# A nanobody against a DUF7281 domain-containing protein, loop by loop

## The cysteine helix and its surroundings

The most distinctive residue of this site is a cysteine, the only one in the target's sequence. It sits on a helix among glutamines and leucines. The target is a DUF7281 domain-containing protein from Pseudoalteromonas, and the binder is a nanobody. Structures and binding outcomes alike were computed here; none was measured.

Target sequence: MYSKGAKALQAAWLATKKPMIYFGDFDAKGVSIAMHEHYSSILLPSFNLVEQHATAAMLPDKQLPFIAKIQKYKVSSAFQPYLQLLCQQLKSLRQQRMQNLPLVAIFLRG

Starting nanobody: QVQLQESGGGLVQPGGSLRLSCAASGTYIRAADMGWYRQAPGKERELVASISILGSTKYAESVEGRFTISRDNVKNTLYLQMNSLKPEDTAMYYCRDTIFGSWGQGTQVTVSS

The predicted pose of the binder on its target:
């Protein structure tokens, strides 16, 4: 399916694809990417597991511009506590630390 | 759990100064859009001053030039320096994360001769 201009073509491709689930590091940059690239969900452990395993971000000052952006998104009730963990506690969870944890798709938008 | 504790209020004469403090735990002031709000008896709470994550500040017109919001990221504390105080500044003052925060008990400022 081909359309006018690169942005219109990208939008058409996204509209015809299966629901998009983002799978990557759980940090403010990753959430920003998932929101801007129109992912429907993020693949994460349950909140209790994320809270248990999350650690301080390695370079928290590099996350601040993304936190400034993502804190204003209207997110699903299921994702709200994940957003608060990132923004208020500056914690993250690298993808490699999720390898032995059960994962679920968490809807981003309400 | 995020906890914000306001302090520094009190009774002051018109023209005087006070510095309010907001000690934070369970969150990082440097990573939040923070604000000072006030509520006078019988009135709605209003934003007095805010500071964004990136350091941009905004003030209510009624306090601009007299109040200064600042923060100390090492002490994890938000401040409001209030100069040239007027009786209409009398209110309960609250600090708050403007996006995620809930309301605390605040600190009372009373400007009276």

Residues are numbered sequentially along each chain. The cysteine is the target's Cys87. In the starting model, the binder's Phe100, in the third loop, covered it along with the target's Gln71, Leu83, Gln84 and Gln88. Nearby, the binder's Ile99 lay against Gln71. From the first loop, Tyr28 and Ala31 reached the target's Leu90, Arg30 formed a salt bridge with its Asp61, and Asp33 hydrogen-bonded to its Gln71. In the second loop, Ile53 rested on the target's Leu64, Ile67 and Ala68.

## Asp33 and the third loop near Gln71

The first round put threonine in place of Asp33 in the first loop and isoleucine in place of Thr57 in the second. The pair is predicted to impair binding, so the starting design stayed the working design. Asp33 had hydrogen-bonded to the target's Gln71, while Thr33 only grazed it. Residue 57 had no steady contact before or after. Losing aspartate's negative charge may have hurt, though the pairing leaves this unproven.

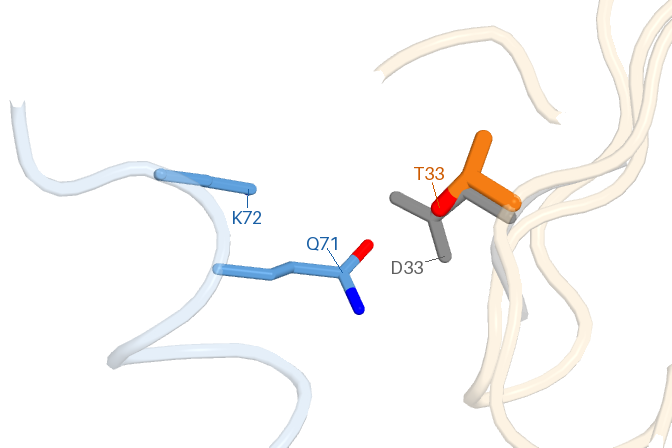
Threonine in place of the binder's Asp33, near the target's Gln71 and Lys72; old side chain gray, new one orange, target residues blue. Throughout, dashed lines are the polar contacts of just the one model drawn; the text counts only contacts that most of the models share.

The second round combined glutamate in place of Ser52, isoleucine in place of Thr98 and valine in place of Ile99. The modelled interface improves by a large margin, and all three edits were carried forward. The contacts do not explain why. Residues 52 and 98 had no steady target contact in either model, Val99 kept Ile99's packing on the target's Gln71, and the binder's Val2 lost its contact with Gln88.

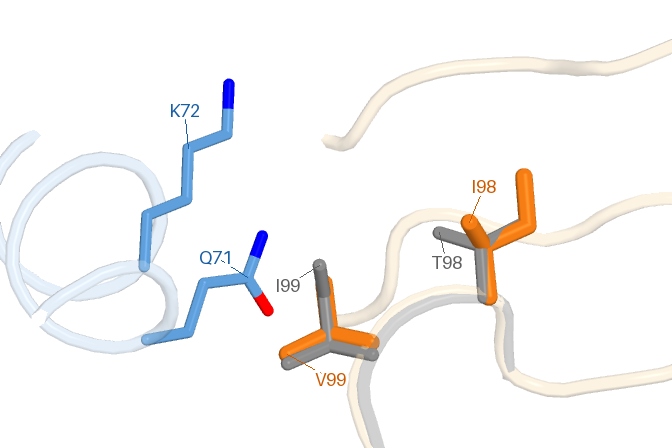
Valine in place of Ile99 and isoleucine in place of Thr98 on the binder, near the target's Gln71 and Lys72.

## The first loop over Leu90

The third round brought methionine in place of Ala31 and threonine in place of Phe100. It falls far behind the working design in the prediction. Ala31 had packed on the target's Leu90, and Phe100 on Gln71, Leu83, Gln84, Cys87 and Gln88. The model could not place the variant with confidence, so its contacts are unknown. Threonine, small and without an aromatic ring, probably covers the helix poorly, but methionine's share cannot be separated.

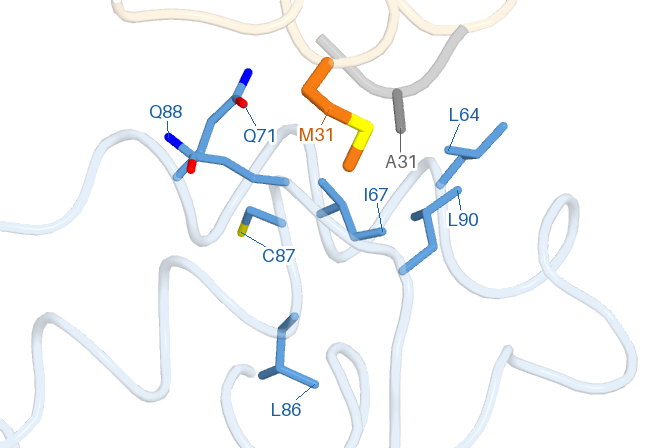
Methionine in place of the binder's Ala31, with the target's Ile67, Gln71 and Leu90 among the residues drawn.

Next came valine in place of Ala31 with asparagine in place of Asp33. Together they are computed to be unfavorable, and neither was kept. Val31 held the target's Leu90, added Ile67 and made a backbone hydrogen bond to Gln71. Asn33, however, merely brushed Gln71, where Asp33 had hydrogen-bonded. Asparagine is similar in size to aspartate but uncharged, which may be the relevant difference.

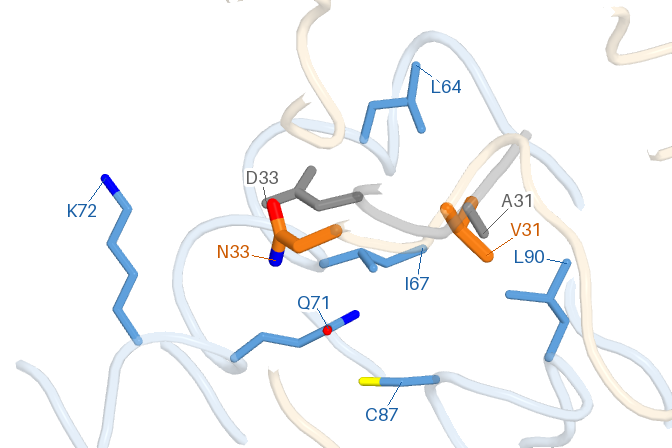
Valine in place of Ala31 and asparagine in place of Asp33 on the binder, near the target's Ile67, Gln71, Lys72 and Leu90.

The fifth round placed valine at Thr27 and alanine at Asp33. This combination also comes out behind in the prediction, and the working design stood. Val27 gripped the target's Gln88 more firmly than Thr27 had, but Ala33 lost the hydrogen bond to Gln71. Alanine carries neither charge nor a polar group, a plausible reason for the loss.

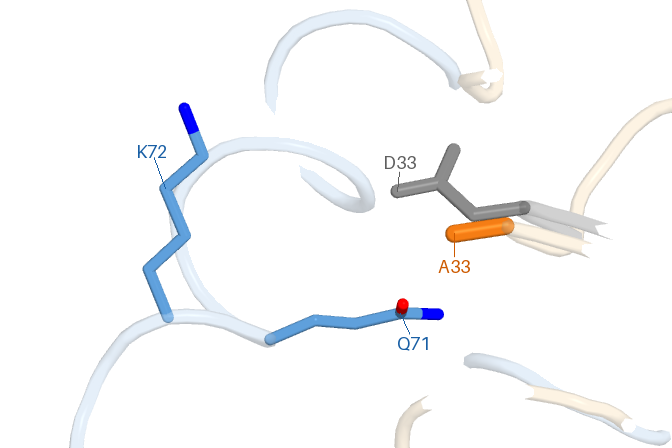
Alanine in place of the binder's Asp33, near the target's Gln71 and Lys72.

## Phe100 on the cysteine helix

The sixth round joined arginine in place of Thr27, leucine in place of Tyr28 and glutamine in place of Phe100. The trio is predicted to impair binding and was dropped. The first loop actually gained contacts: Arg27 hydrogen-bonded to the backbone of the target's Cys87 and packed on Gln88, while Leu28 kept Gln89 and Leu90 and added a backbone-to-backbone hydrogen bond with Gln88. Gln100 retained only a light touch on Gln88. Replacing a broad aromatic side chain with a polar one may have outweighed those gains.

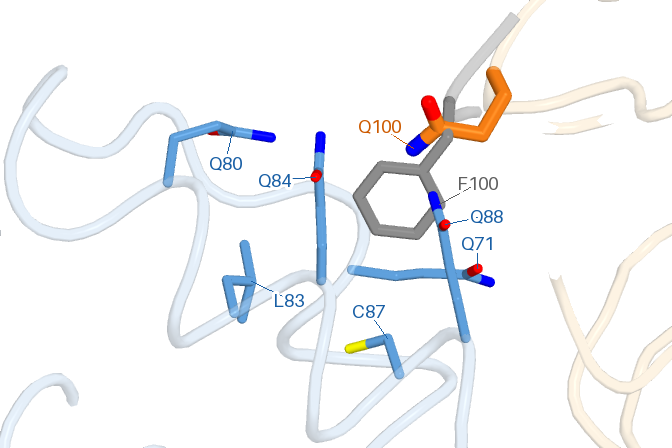
Glutamine in place of the binder's Phe100, near the target's Gln71, Leu83, Gln84, Cys87 and Gln88.

The seventh round tested leucine in place of Gly26, methionine in place of Ile53 and leucine in place of Phe100. The set is predicted to be severely damaging. Gly26 had only skimmed the target's Gln88 and Gln89, Ile53 had packed on Leu64, Ile67 and Ala68, and Phe100 had covered the cysteine helix. No reliable placement emerged for the variant. Leucine is greasy like phenylalanine but lacks its ring, which may matter; the edits were not separated.

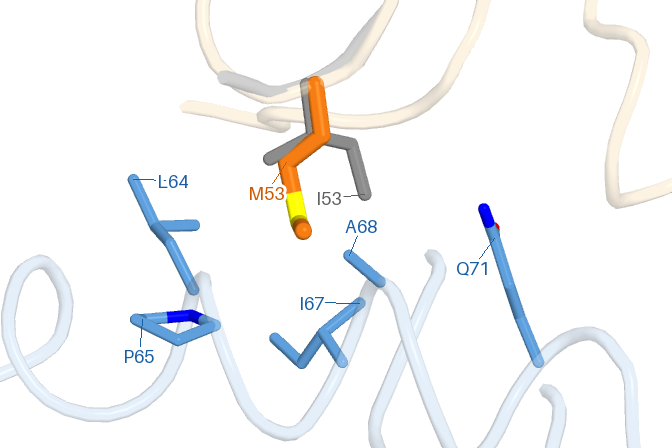
Methionine in place of the binder's Ile53, with the variant laid onto the earlier design's pose, near the target's Leu64, Ile67 and Ala68.

The eighth round paired valine in place of Ile53 with tryptophan in place of Phe100. The pair is predicted to be tolerated, with essentially no change, and the working design was retained. Val53 kept the target's Leu64 and Ala68 but gave up Ile67. Trp100 still covered Leu83, Gln84, Cys87 and Gln88, though not Gln71, and Asp33 lost its hydrogen bond to Gln71. Tryptophan's large aromatic surface probably preserved most of the cover.

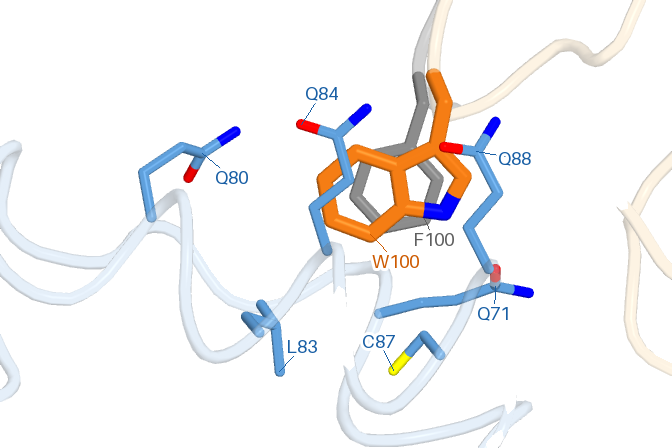
Tryptophan in place of the binder's Phe100, near the target's Gln71, Leu83, Gln84, Cys87 and Gln88.

In the ninth round, serine replaced Gly26 and arginine replaced Phe100. The modelled interface deteriorates greatly, and both edits were set aside. Ser26 touched the target's Gln88 as lightly as Gly26 had. Arg100 packed on Gln88 alone, losing Gln71, Leu83, Gln84 and Cys87. A charged, flexible side chain seems a poor substitute for an aromatic one on this surface.

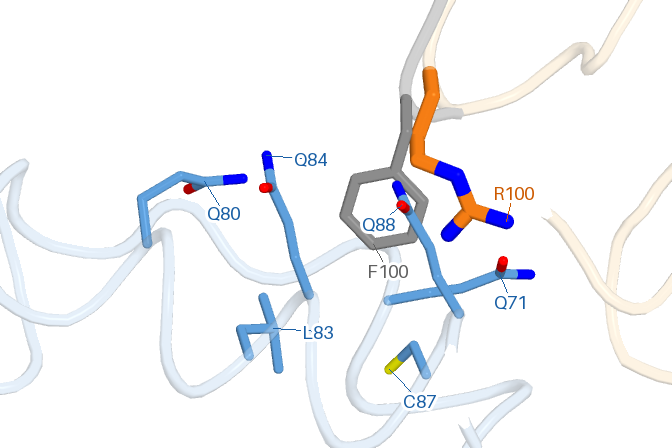
Arginine in place of the binder's Phe100, near the target's Gln71, Leu83, Gln84, Cys87 and Gln88.

## The second loop on Leu64 and Ala68

The tenth round put valine in place of Ile53 and isoleucine in place of Thr57. It is predicted to be advantageous, by a plain margin, and both edits joined the working design. Val53 kept the target's Leu64 and Ala68 without Ile67, while Ile57 had no steady contact. Elsewhere, Ala31 gained a backbone hydrogen bond to Gln71 and Leu54 packed on Ala68, but Arg30's salt bridge with Asp61 and Asp33's hydrogen bond to Gln71 disappeared. In this design, Asp33 instead formed a salt bridge with the target's Lys72. These mixed changes do not show which edit helped.

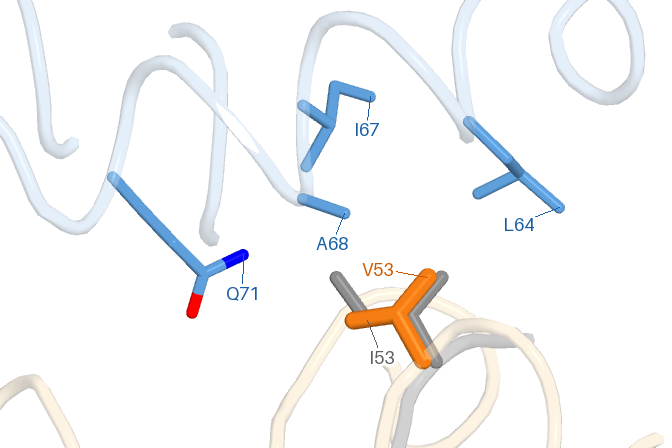
Valine in place of the binder's Ile53, near the target's Leu64, Ile67, Ala68 and Gln71.

The eleventh round combined asparagine in place of Tyr28, alanine in place of Val53 and serine in place of Phe100. By a wide margin, this is computed to be unfavorable. Tyr28 had packed on the target's Gln89 and Leu90, Val53 on Leu64 and Ala68, and Phe100 on Gln71, Gln84, Cys87 and Gln88. The variant had no trustworthy pose. All three replacements are smaller, so lost contact area is a likely cause, without saying where it mattered most.

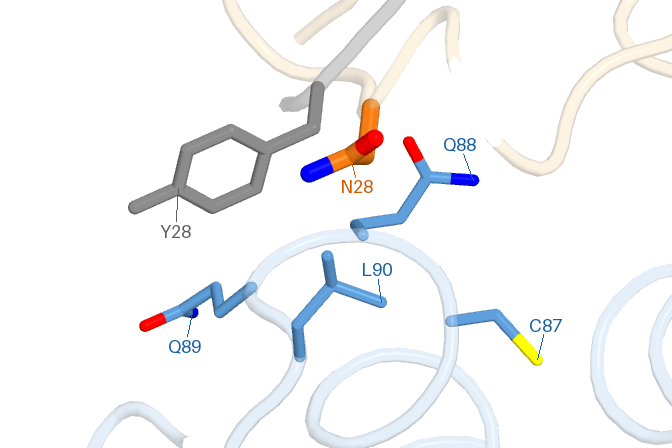
Asparagine in place of the binder's Tyr28, near the target's Cys87, Gln88, Gln89 and Leu90.

The twelfth round set serine in place of Gly26 and asparagine in place of Phe100. The prediction puts it far behind, and the working design was unchanged. Gly26 had offered only a faint touch on the target's Gln88, whereas Phe100 had covered four residues around Cys87. The model again gave no dependable placement. Asparagine's small polar side chain probably suits that surface badly.

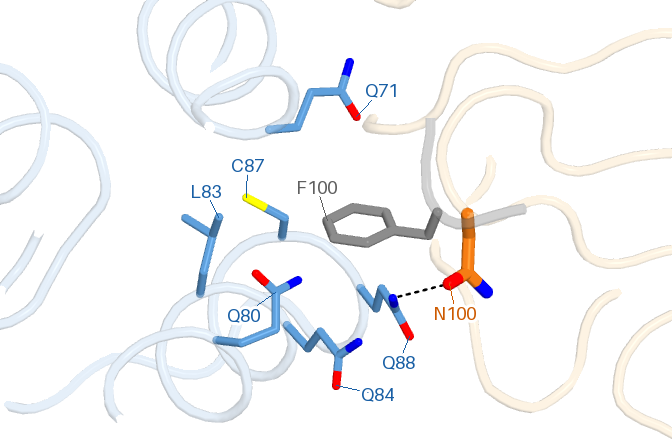
Asparagine in place of the binder's Phe100, near the target's Gln71, Leu83, Gln84, Cys87 and Gln88.

## Tyr28, Asp33 and the Lys72 edge

The thirteenth round brought isoleucine in place of Tyr28, threonine in place of Glu52 and tryptophan in place of Phe100. The modelled interface deteriorates, and none was kept. Ile28 held the target's Gln89 and Leu90 and added a backbone-to-backbone hydrogen bond with Gln88. Trp100 gained Leu83 but lost Gln71, and Thr52 lost Glu52's slight touch on Lys72. Arg30 regained its salt bridge with Asp61, and Asp33 its hydrogen bond to Gln71, but Asp33's salt bridge with Lys72 and Ala31's backbone hydrogen bond were gone. Less negative charge near Lys72 may have contributed.

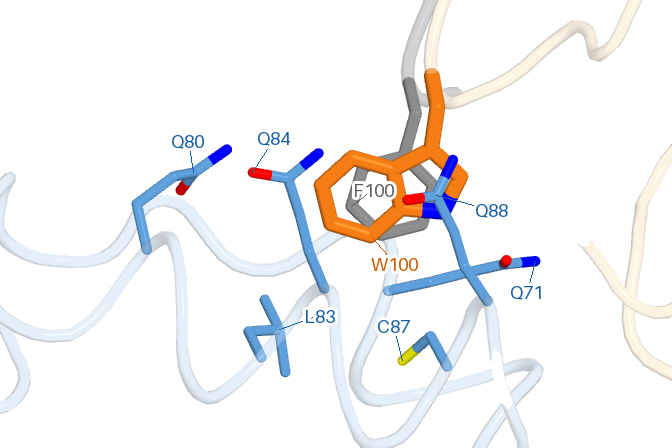
Tryptophan in place of the binder's Phe100, in the variant that also changes Tyr28 and Glu52, near the target's Gln71, Leu83, Cys87 and Gln88.

The fourteenth round used asparagine in place of Asp33 and tryptophan in place of Phe100. The two are predicted to impair binding, and the working design held. Trp100 hydrogen-bonded to the target's Gln71 and packed on Leu83, Gln84, Cys87 and Gln88, and Tyr28 gained a backbone-to-backbone hydrogen bond with Gln88. Asn33 had no steady contact. Being uncharged, it cannot replace Asp33's salt bridge with Lys72, a likely part of the cost.

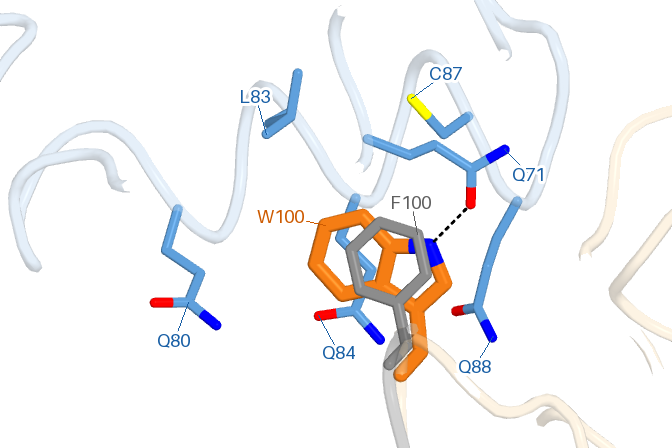
Tryptophan in place of the binder's Phe100, in the variant that also changes Asp33, near the target's Gln71, Leu83, Gln84, Cys87 and Gln88.

## The flank of the third loop and its neighbors

The fifteenth round placed histidine at Asp97 and asparagine at Val99. It is predicted to be heavily damaging. Asp97's faint touch on the target's Gln88 became an equally faint one on Gln71, and Asn99 kept Gln71 but lost Lys72. Val2 and Thr27 regained contacts with Gln88, the latter by a hydrogen bond to its backbone. Ala31 exchanged Leu90 for Ile67, and Asp33 lost its salt bridge with Lys72. Swapping greasy valine for polar asparagine may have weakened the packing, but histidine's effect is not isolated.

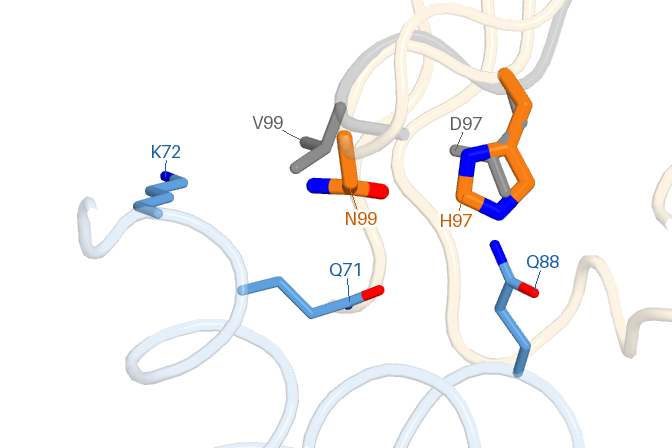
Asparagine in place of Val99 and histidine in place of Asp97 on the binder, near the target's Gln71, Lys72 and Gln88.

The sixteenth round combined glycine in place of Tyr28, lysine in place of Arg30 and valine in place of Ala31. This trio comes out far behind in the prediction. Tyr28 had packed on the target's Gln89 and Leu90, Arg30 had lightly touched Pro60, Asp61, Leu64 and Leu90, and Ala31 had packed on Leu90 and bonded to Gln71 through its backbone. The variant's pose was too uncertain to read. Glycine has no side chain to replace tyrosine's packing, a probable but unisolated cause.

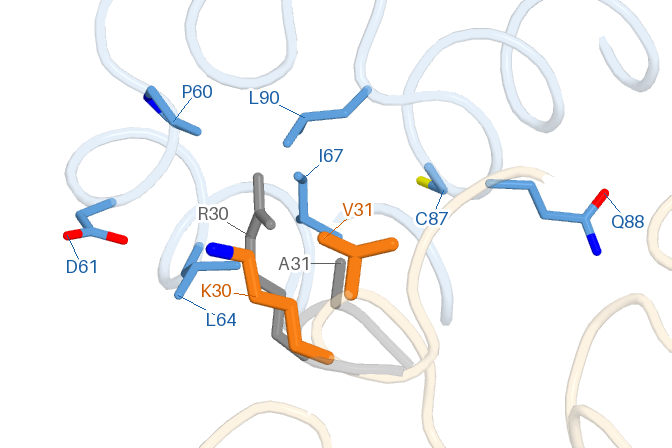
Valine in place of Ala31 and lysine in place of Arg30 on the binder, near the target's Asp61, Leu64, Ile67 and Leu90.

The seventeenth round put leucine in place of Val53 and serine in place of Phe100. Together they are computed to be strongly unfavorable, and neither was adopted. Val53 had packed on the target's Leu64 and Ala68, and Phe100 on the surface around Cys87. No convincing pose was found. Serine's tiny polar side chain probably gives up most of phenylalanine's cover; leucine's effect stays unknown.

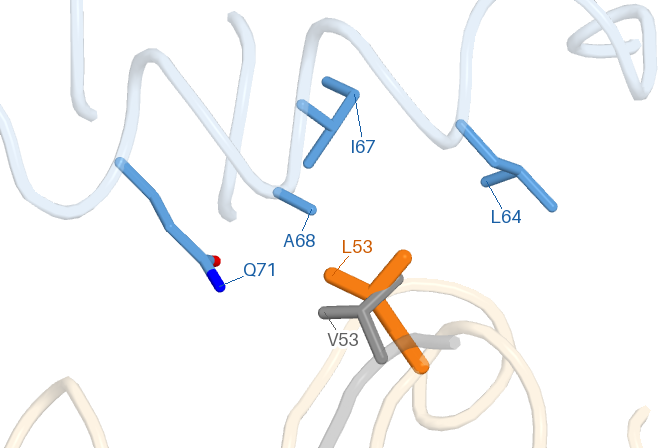
Leucine in place of the binder's Val53, near the target's Leu64, Ile67, Ala68 and Gln71.

## The assembled interface

The best design overall is the one from the tenth round. It carries Glu52, Val53, Ile57, Ile98 and Val99, and is predicted to bind far better than the starting nanobody, with a confidently modelled interface.

Final nanobody: QVQLQESGGGLVQPGGSLRLSCAASGTYIRAADMGWYRQAPGKERELVASIEVLGSIKYAESVEGRFTISRDNVKNTLYLQMNSLKPEDTAMYYCRDIVFGSWGQGTQVTVSS

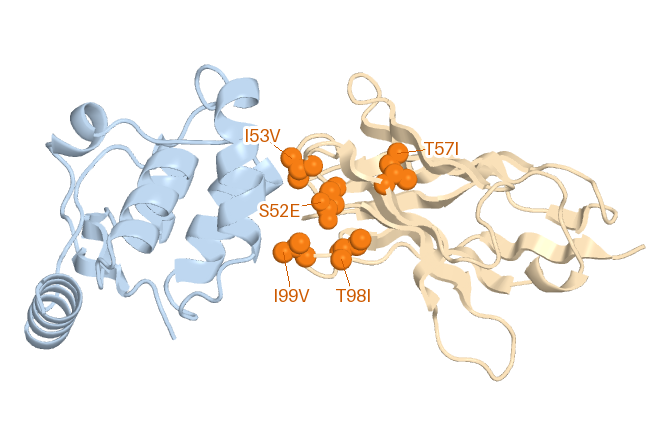
The whole final complex, target pale blue and binder pale orange, with the side chains that differ from the start as orange spheres.

## What this target wants from a binder

The predictions favor a large aromatic side chain at binder position 100, over the target's Gln71, Gln84, Cys87 and Gln88. Phenylalanine is the safest choice. Tryptophan matched it once and fell behind twice, always alongside other edits. Every set with a small, polar, charged or merely greasy replacement there did worse.

Position 33 favors aspartate, whose negative charge can pair with the target's Lys72. Threonine, alanine and asparagine all appeared in losing sets, though never alone. Valine at position 99 suits the neighboring Gln71 and Lys72, while asparagine there came with a large loss, shared with a change at 97.

At position 53, valine is favored against Leu64 and Ala68. Methionine, alanine and leucine did badly, but always with Phe100 replaced too. Tyrosine at 28 and alanine at 31 remain the best-supported choices near Gln89 and Leu90; their replacements lost only in combinations, sometimes while keeping or adding contacts. Glu52, Ile57 and Ile98 belong to the best design, but their contacts do not explain their value.

Above all, avoid giving up the aromatic cover around Cys87 or the negative charge at position 33. Extra contacts elsewhere did not make up for those changes in the predictions.